The target was a DUF1818 family protein from Synechococcus sp. RSCCF101.

Target sequence: MTSRSGRVIVEEGPGWRFSLDRTRETHALLLAGEDWAAEFTLQEGHDLARAAADLEREWSRCSANLMPEEELCLELERGELWVQLEGCRQQRTLRFVLTPAQPGRRGVEGAWHGAATRALMASLRLLRQGALTDAGGVDASPV

Starting nanobody, numbered sequentially along the chain: DVQLVESGGGLVQPGGSLRLSCAASESISNFFALAWYRQGPGEQRELVAVILSRGRTNYADSVKGRFTISRDNAKNMVYLLMSNLRPEDTAVYYCNRLNGEPWGQGTQVTVSS

This is the structural model for those sequences.
């Protein structure tokens, strides 16, 4: 029996949850929104994190000359993911569609809204930067 | 409860064409991603095609260039136009939201001479 304490990283709040458990064989990442939850492979999680970072960068560039109430809709594909960041400066929705090519894998879609978008993207940034490989930037696995 | 009802299947010769239809009990404009899946004899259900609310599509490699998914929000319909059909396309075809349940009864497509 393998202990899982100290190896599972959970971040959550209203309308979102991010859970990483590297002891899982294939789907180490669990993501949830207000009314949905889905399992991701670690690679799929990294693809989402990179897409979100690119969209945030493009958002900053495109929004520089917009009134606060003006809306943007930015999208991109990365791997088997399509990702969209849309809304106005203070109310953004991050949405995805995952269409795995492997037989037997289901497609998955989800979205985060408002404050949940900001919080989820912060967790994705940590994943992309490798800060979730262990406690405080170190391996969280008990050794 | 949203009902999605598949139709348009049948027996067709290799190289033939069929158009599958999917009728929804409520407005499909409320659904972001709609999909066709299929399940052949002894196989797992597989994703065939996806269409997003603004028309972006994605296809399984095995059907690219031969199948076209479309949606008509005004009629609450999703379609799959299948061309150049092959025996390996024989399956029960299902329409659903991308990660939706329950599944309908599907519509049988049989490609045989």
């Amino acid at each position: 029996m393998t202990s899982r304490s100290g190896r599972v990283i959970v971040e959550e709040g209203p309308g979102w949850r991010f859970s990483l458990d590297r002891t899982r064989e294939t789907h180490a990442l669990l993501l949830a929104g207000e009314d949905w939850a889905a399992e991701f492979t670690l690679q799929e999680g990294h693809d989402l994190a990179r897409a979100a970072a690119d969209l945030e960068r493009e958002w900053s560039r495109c929004s520089a000359n917009l009134m606060p109430e003006e809306e943007l809709c930015l999208e991109l594909e990365r791997g088997e993911l399509w990702v969209q960041l849309e809304g106005c400066r203070q109310q953004r929705t991050l949405r995805f569609v995952l269409t795995p090519a492997q037989p037997g894998r289901r497609g998955v879609e989800g979205a985060w809204h408002g404050a949940a978008t900001r919080a989820l993207m912060a967790s994705l940034r940590l994943l992309r930067q490798g800060a979730l490989t262990d406690a405080g930037g170190v391996d969280a696995s008990p050794v | 409860d949203v009902q999605l009802v598949e139709s348009g299947g049948g027996l067709v010769q290799p190289g033939g064409s069929l158009r599958l239809s999917c009728a929804a009990s409520e407005s499909i404009s409320n659904f972001f991603a709609l999909a066709w899946y299929r399940q052949g004899p002894g196989e797992q259900r597989e994703l065939v095609a996806v269409i997003l609310s603004r028309g972006r599509t994605n296809y399984a490699d095995s059907v690219k260039g031969r199948f076209t998914i479309s949606r008509d929000n005004a009629k609450n319909m999703v379609y799959l136009l299948m061309s150049n059909l092959r025996p390996e396309d024989t399956a029960v075809y299902y329409c659903n939201r991308l990660n939706g349940e329950p599944w309908g009864q599907g519509t049988q497509v049989t490609v045989s001479s």

All structures and effects described here were predicted, and none was measured.

## Mutant 1: A33T, N58F

For A33T with N58F, the predicted call was far worse than the starting design. The binder's Ala33, in CDR1, had only grazed the target's Glu109, and Asn58, in CDR2, had only grazed its Thr99. Larger side chains can fill such gaps, but this pair left no reliable pose from which to read a cause.

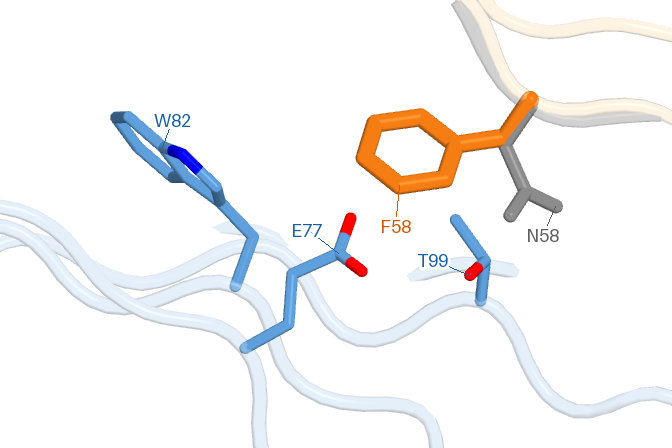
N58F laid onto the earlier pose near Glu77, Trp82 and Thr99, with the old side chain gray, the new one orange and target residues blue. Each close-up shows one of several predicted models, with close polar atoms joined by dashes; the text counts only contacts that most of the models share.

## Mutant 2: R54S, R56K

The binder bearing R54S and R56K underperformed the running best in prediction. Its Arg56 had formed salt bridges with the target's Glu75 and Glu77 and leaned on Trp82, while Arg54 had brushed Cys73 and Gln84. The mutant's placement was uncertain, but less positive charge in CDR2 may have suited this acidic patch poorly.

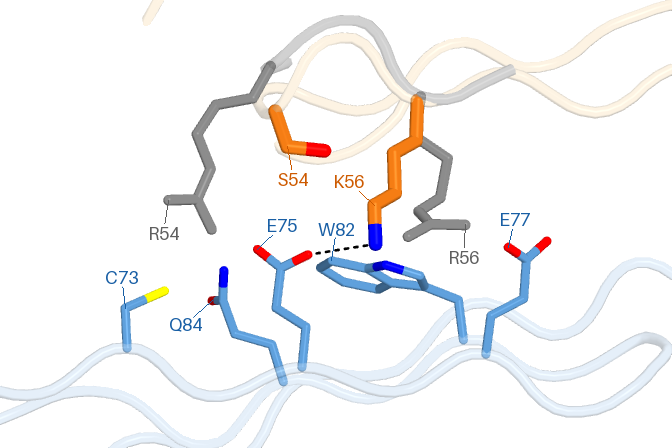
R54S and R56K beside the target's Cys73, Glu75, Glu77, Trp82 and Gln84.

## Mutant 3: A33T, S53N, N58F

The predicted effect of A33T, S53N and N58F on binding was a large reduction. This was the first mutant plus a change at the binder's Ser53, a CDR2 residue with no lasting target contact. Asparagine there did not rescue the pair, and again no dependable complex emerged.

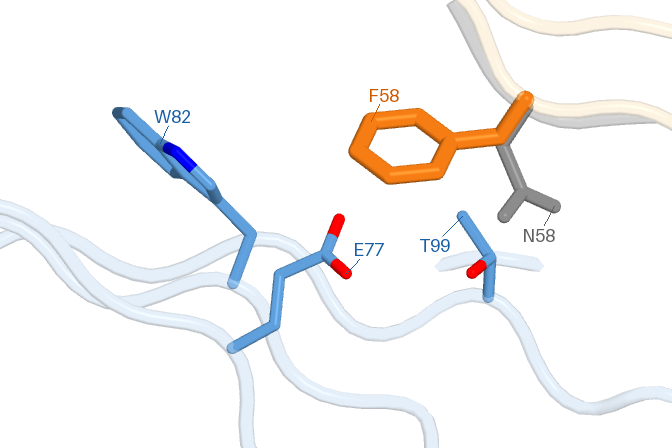
N58F overlaid on the earlier pose, near the target's Glu77, Trp82 and Thr99.

## Mutant 4: A33T, S53N, R56K

Introduced into the binder, A33T, S53N and R56K left the predicted affinity about the same. Thr33, offering a hydroxyl and more bulk than alanine, hydrogen-bonded to the target's Glu109 and rested against it and Val97. Lys56 kept the salt bridge to Glu77 and the contact with Trp82 but lost Glu75, while Asn53 made no steady contact. Gain and loss may have cancelled, and the starting design remained the running best.

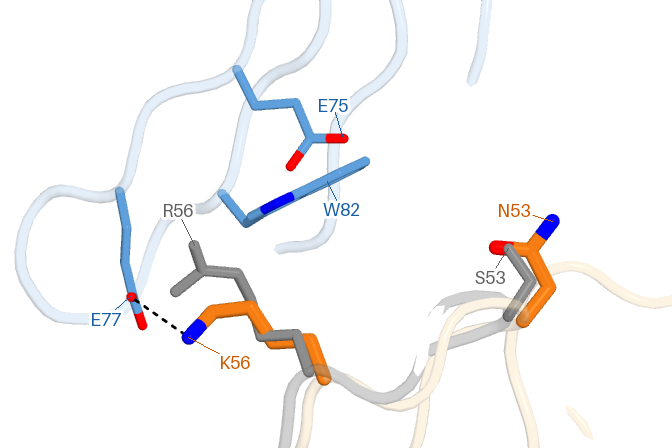
R56K and S53N with the target's Glu75, Glu77 and Trp82.

## Mutant 5: L34M, R56K, N58F

The combination of L34M, R56K and N58F was computed to be strongly favorable, and it became the running best. Phe58 lay against the target's Trp82 and Thr99, plausibly covering nonpolar surface that asparagine had left open. Lys56 paired with Glu77 and touched Trp82, while Met34 in CDR1, like the leucine before it, had no steady target contact.

Elsewhere, the binder's Phe32 reached the target's Glu109, the Ala33 backbone hydrogen-bonded to that same glutamate, and framework Tyr37 bonded to the backbone of the target's Gly107. No single change could take the credit, especially as N58F had also appeared in two much poorer mutants.

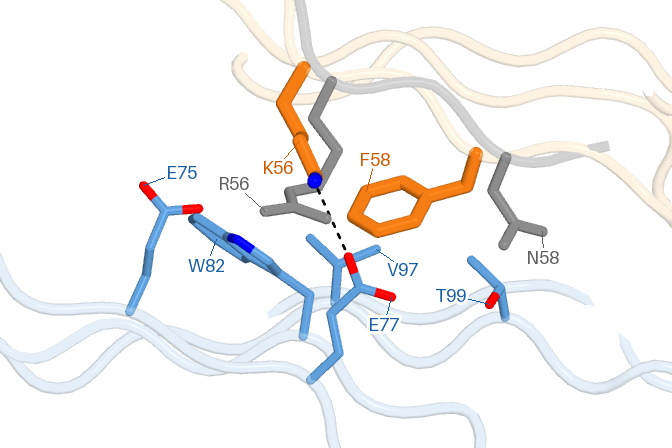
R56K and N58F among the target's Glu75, Glu77, Trp82, Val97 and Thr99.

## Mutant 6: F32W, N96K, L98V

For F32W, N96K and L98V, the computed call was far worse. The binder's Phe32 had nestled against the target's Trp82, Arg95, Val97 and Glu109, and Leu98 in CDR3 had lain along Gly107, Val108 and Glu109. With no trustworthy pose, the reasons were conjecture: tryptophan may have been too big, valine too short, or Lys96 repelled by the target's Arg106, which Asn96 had skimmed.

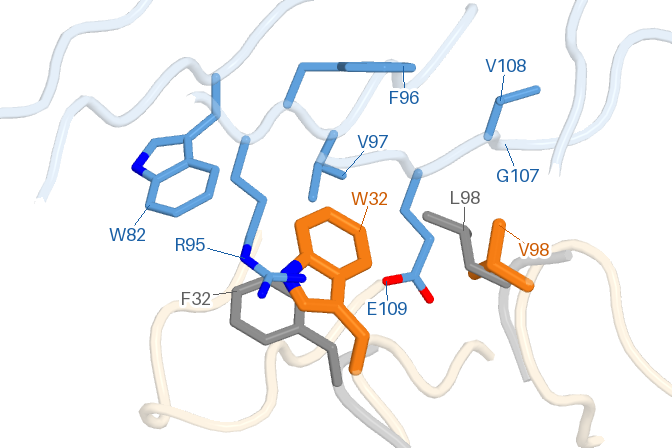
F32W and L98V laid onto the earlier pose, with the target's Trp82, Arg95, Val97 and Gly107 to Glu109.

## Mutant 7: R54K, K56Y, F58V

The binder bearing R54K, K56Y and F58V was predicted to fall far below the running best. Arg54 had formed a salt bridge with the target's Glu86 in that design, and lysine did not keep it despite having the same charge. Tyr56 still touched Trp82 but traded the Glu77 salt bridge for a hydrogen bond. Val58 held Thr99 and no longer reached Trp82. The combined loss of charge pairing and aromatic packing was the likely cost.

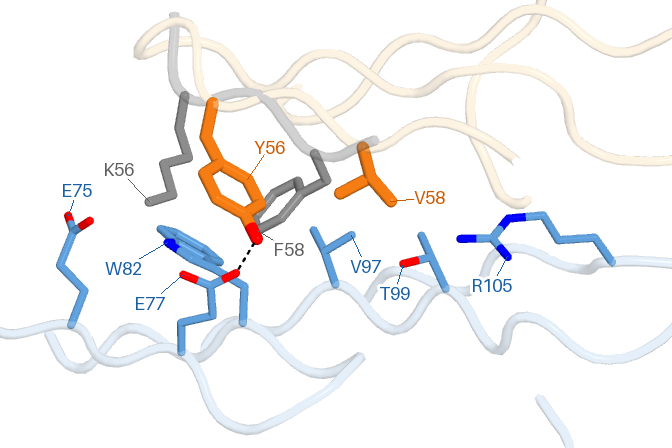
K56Y and F58V near the target's Glu75, Glu77, Trp82 and Thr99.

## Mutant 8: F58R, G100I

The modelled effect of F58R and G100I on binding was a steep drop, with no well-defined complex. Arginine put a charge where the binder's Phe58 had covered the target's Trp82 and Thr99. In CDR3, the Gly100 backbone had hydrogen-bonded to the target's Arg106. Glycine allows backbone angles that branched isoleucine resists, so the loop may also have been distorted.

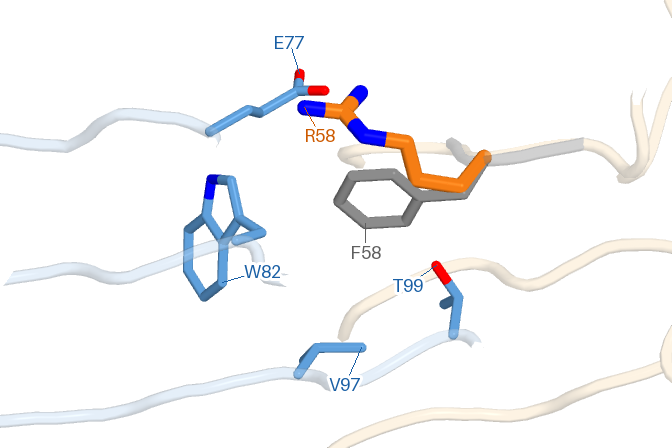
F58R superposed on the earlier pose, beside the target's Glu77, Trp82, Val97 and Thr99.

## Mutant 9: F32N, L52F, R54K

Once introduced, F32N, L52F and R54K severely compromised the predicted affinity, and the binder could not be placed reliably. Its Phe32 and Leu52 had shared the target's Trp82 and Val97. Making one small and polar and the other bulkier probably spoiled that fit, and the arginine that had paired with Glu86 was gone too.

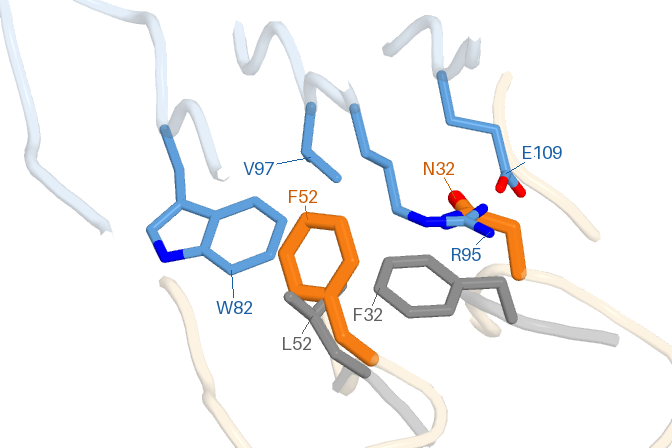
F32N and L52F on the earlier pose, with the target's Trp82, Arg95, Val97 and Glu109.

## Mutant 10: F32Y, A33Y, L98N

Against this target, F32Y, A33Y and L98N were predicted to be highly unfavorable. All three binder positions had contacted the target's Glu109. No convincing pose remained, but two tyrosines may have crowded that spot, and polar asparagine was probably a poor substitute for leucine along Gly107 and Val108.

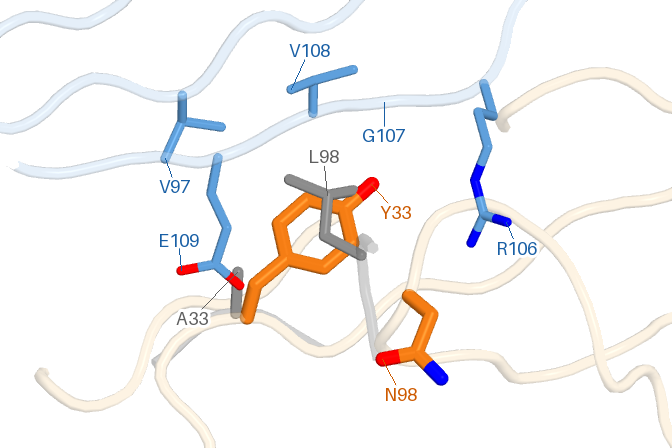
L98N and A33Y overlaid on the earlier pose, near the target's Val97 and Arg106 to Glu109.

## Mutant 11: F32L, L98I, G100L

The predicted call on F32L, L98I and G100L was far worse, and the binding mode was unresolved. Binder positions 32 and 98 stayed hydrophobic, but lost a flat ring and shifted a branch point, respectively. Shape may therefore have mattered, although replacing Gly100 beside the target's Arg106 could have been enough on its own.

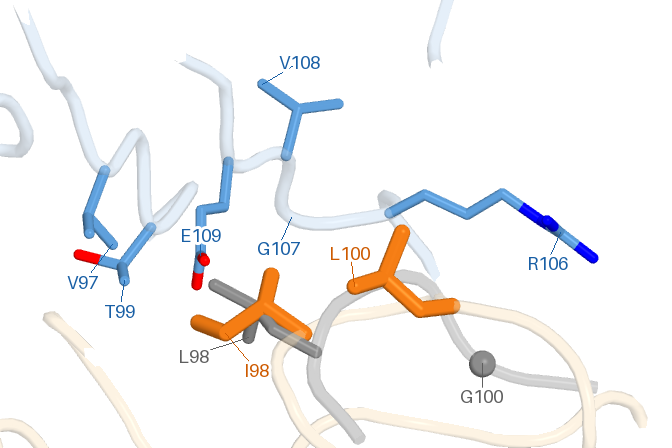
L98I and G100L with the target's Val97, Thr99 and Arg106 to Glu109.

## Mutant 12: A33R, V50D, G100W

The binder carrying A33R, V50D and G100W trailed the running best by a wide predicted margin. Arginine near the target's Glu109 looked complementary in charge, yet no credible pose resulted. Arginine and tryptophan may have been too large for sites held by alanine and glycine, and Asp50 risked burying a charge where the CDR2 valine had lightly touched the target's Thr99.

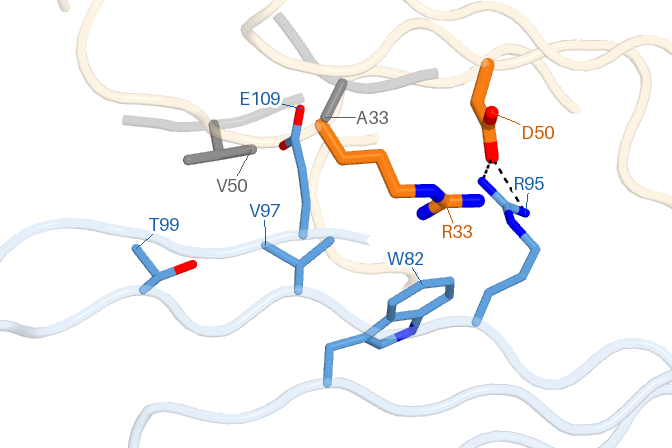
A33R and V50D laid onto the earlier pose, near the target's Val97, Thr99 and Glu109.

## Mutant 13: G100E, E101W

Judged against the running best, the expected effect of G100E and E101W on binding was a reduction. The binder had held the target's Arg106 through the Gly100 backbone and a Glu101 salt bridge. The mutant adopted a different pose, with Glu100 pairing with the target's Arg118 and Arg125 and Trp101 finding no stable partner. The new salt bridges apparently did not repay the loss of the original arrangement.

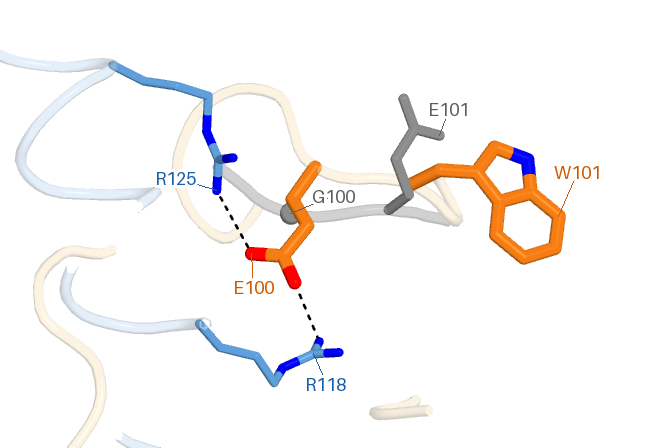
G100E and E101W near the target's Arg118 and Arg125, with the old binder laid onto the new pose.

## Mutant 14: V50Q, L98H

V50Q with L98H was computed to be very unfavorable, leaving the binder's position in doubt. Both changes made aliphatic side chains more polar. Val50 had made only slight contact with the target's Thr99, so losing Leu98 along Gly107 to Glu109 seemed the likelier cause, though the two were not tested apart.

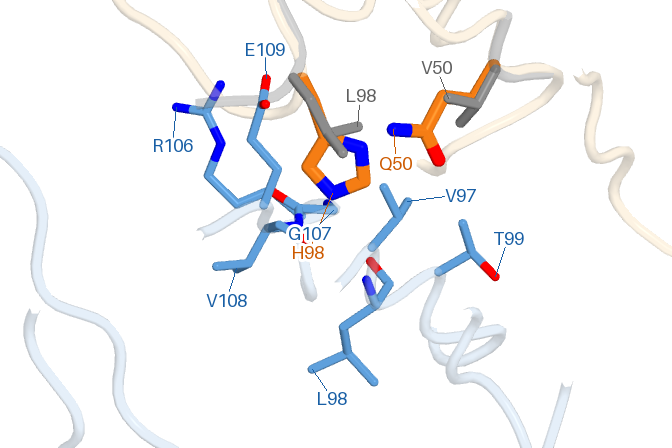
L98H and V50Q superposed on the earlier pose, with the target's Thr99 and Arg106 to Glu109.

## Mutant 15: A33T, S53N

Introduced into the binder, A33T and S53N improved the predicted affinity, and both were kept. Ala33 had engaged the target's Glu109 through its backbone, whereas Thr33 both hydrogen-bonded to it and packed against it. The binder's Phe32 gave up its own Glu109 contact, and Gln44 lost one with the target's Pro103. Asn53 had no steady partner, so threonine was the more plausible contributor, though it was never tested alone.

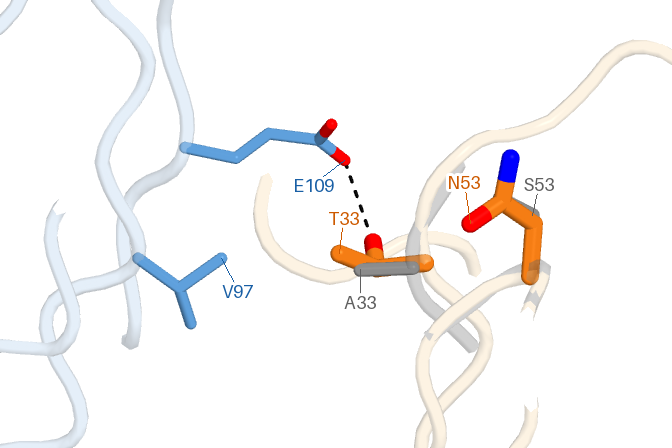
A33T and S53N with the target's Val97 and Glu109.

## The resulting design

The overall best carried A33T, L34M, S53N, R56K and N58F. It had a confidently modelled interface and was predicted to bind far better than the start.

Final sequence: DVQLVESGGGLVQPGGSLRLSCAASESISNFFTMAWYRQGPGEQRELVAVILNRGKTFYADSVKGRFTISRDNAKNMVYLLMSNLRPEDTAVYYCNRLNGEPWGQGTQVTVSS

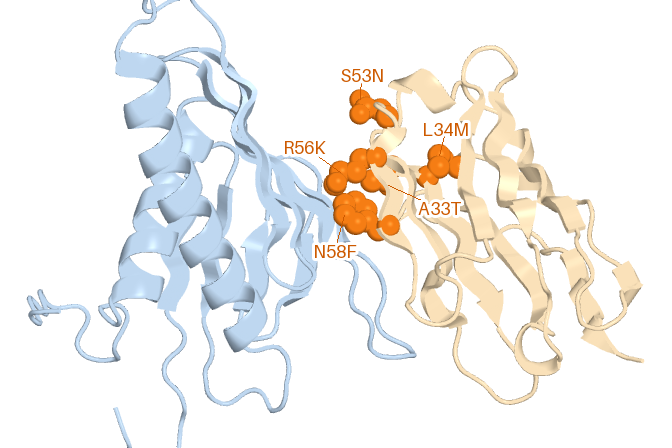
The final complex, with the target pale blue, the binder pale orange and the side chains that differ from the start as orange spheres.

## What the predictions favored

The predictions favored hydrophobic cover for the target's Trp82, Val97 and Thr99, supplied by the binder's Phe32, Leu47, Leu52 and Phe58. Beside it, they favored positive charges, with Arg54 facing the target's Glu86 and Lys56 its Glu77. Along the target's Arg106 to Glu109, the preferred binder offered a small hydrogen-bonding threonine at 33, leucine at 98, glycine at 100 and an acidic side chain at 101, supported by Tyr37, Asn99 and Trp103.

The mutants to avoid replaced Phe32, Arg54, Leu98, Gly100 or an established Phe58, put a bulky residue at 33, or made position 50 polar, although each such change came with others. Context also mattered: A33T, S53N and N58F together fared far worse on the starting binder, yet belonged to the most favored design once Met34 and Lys56 accompanied them.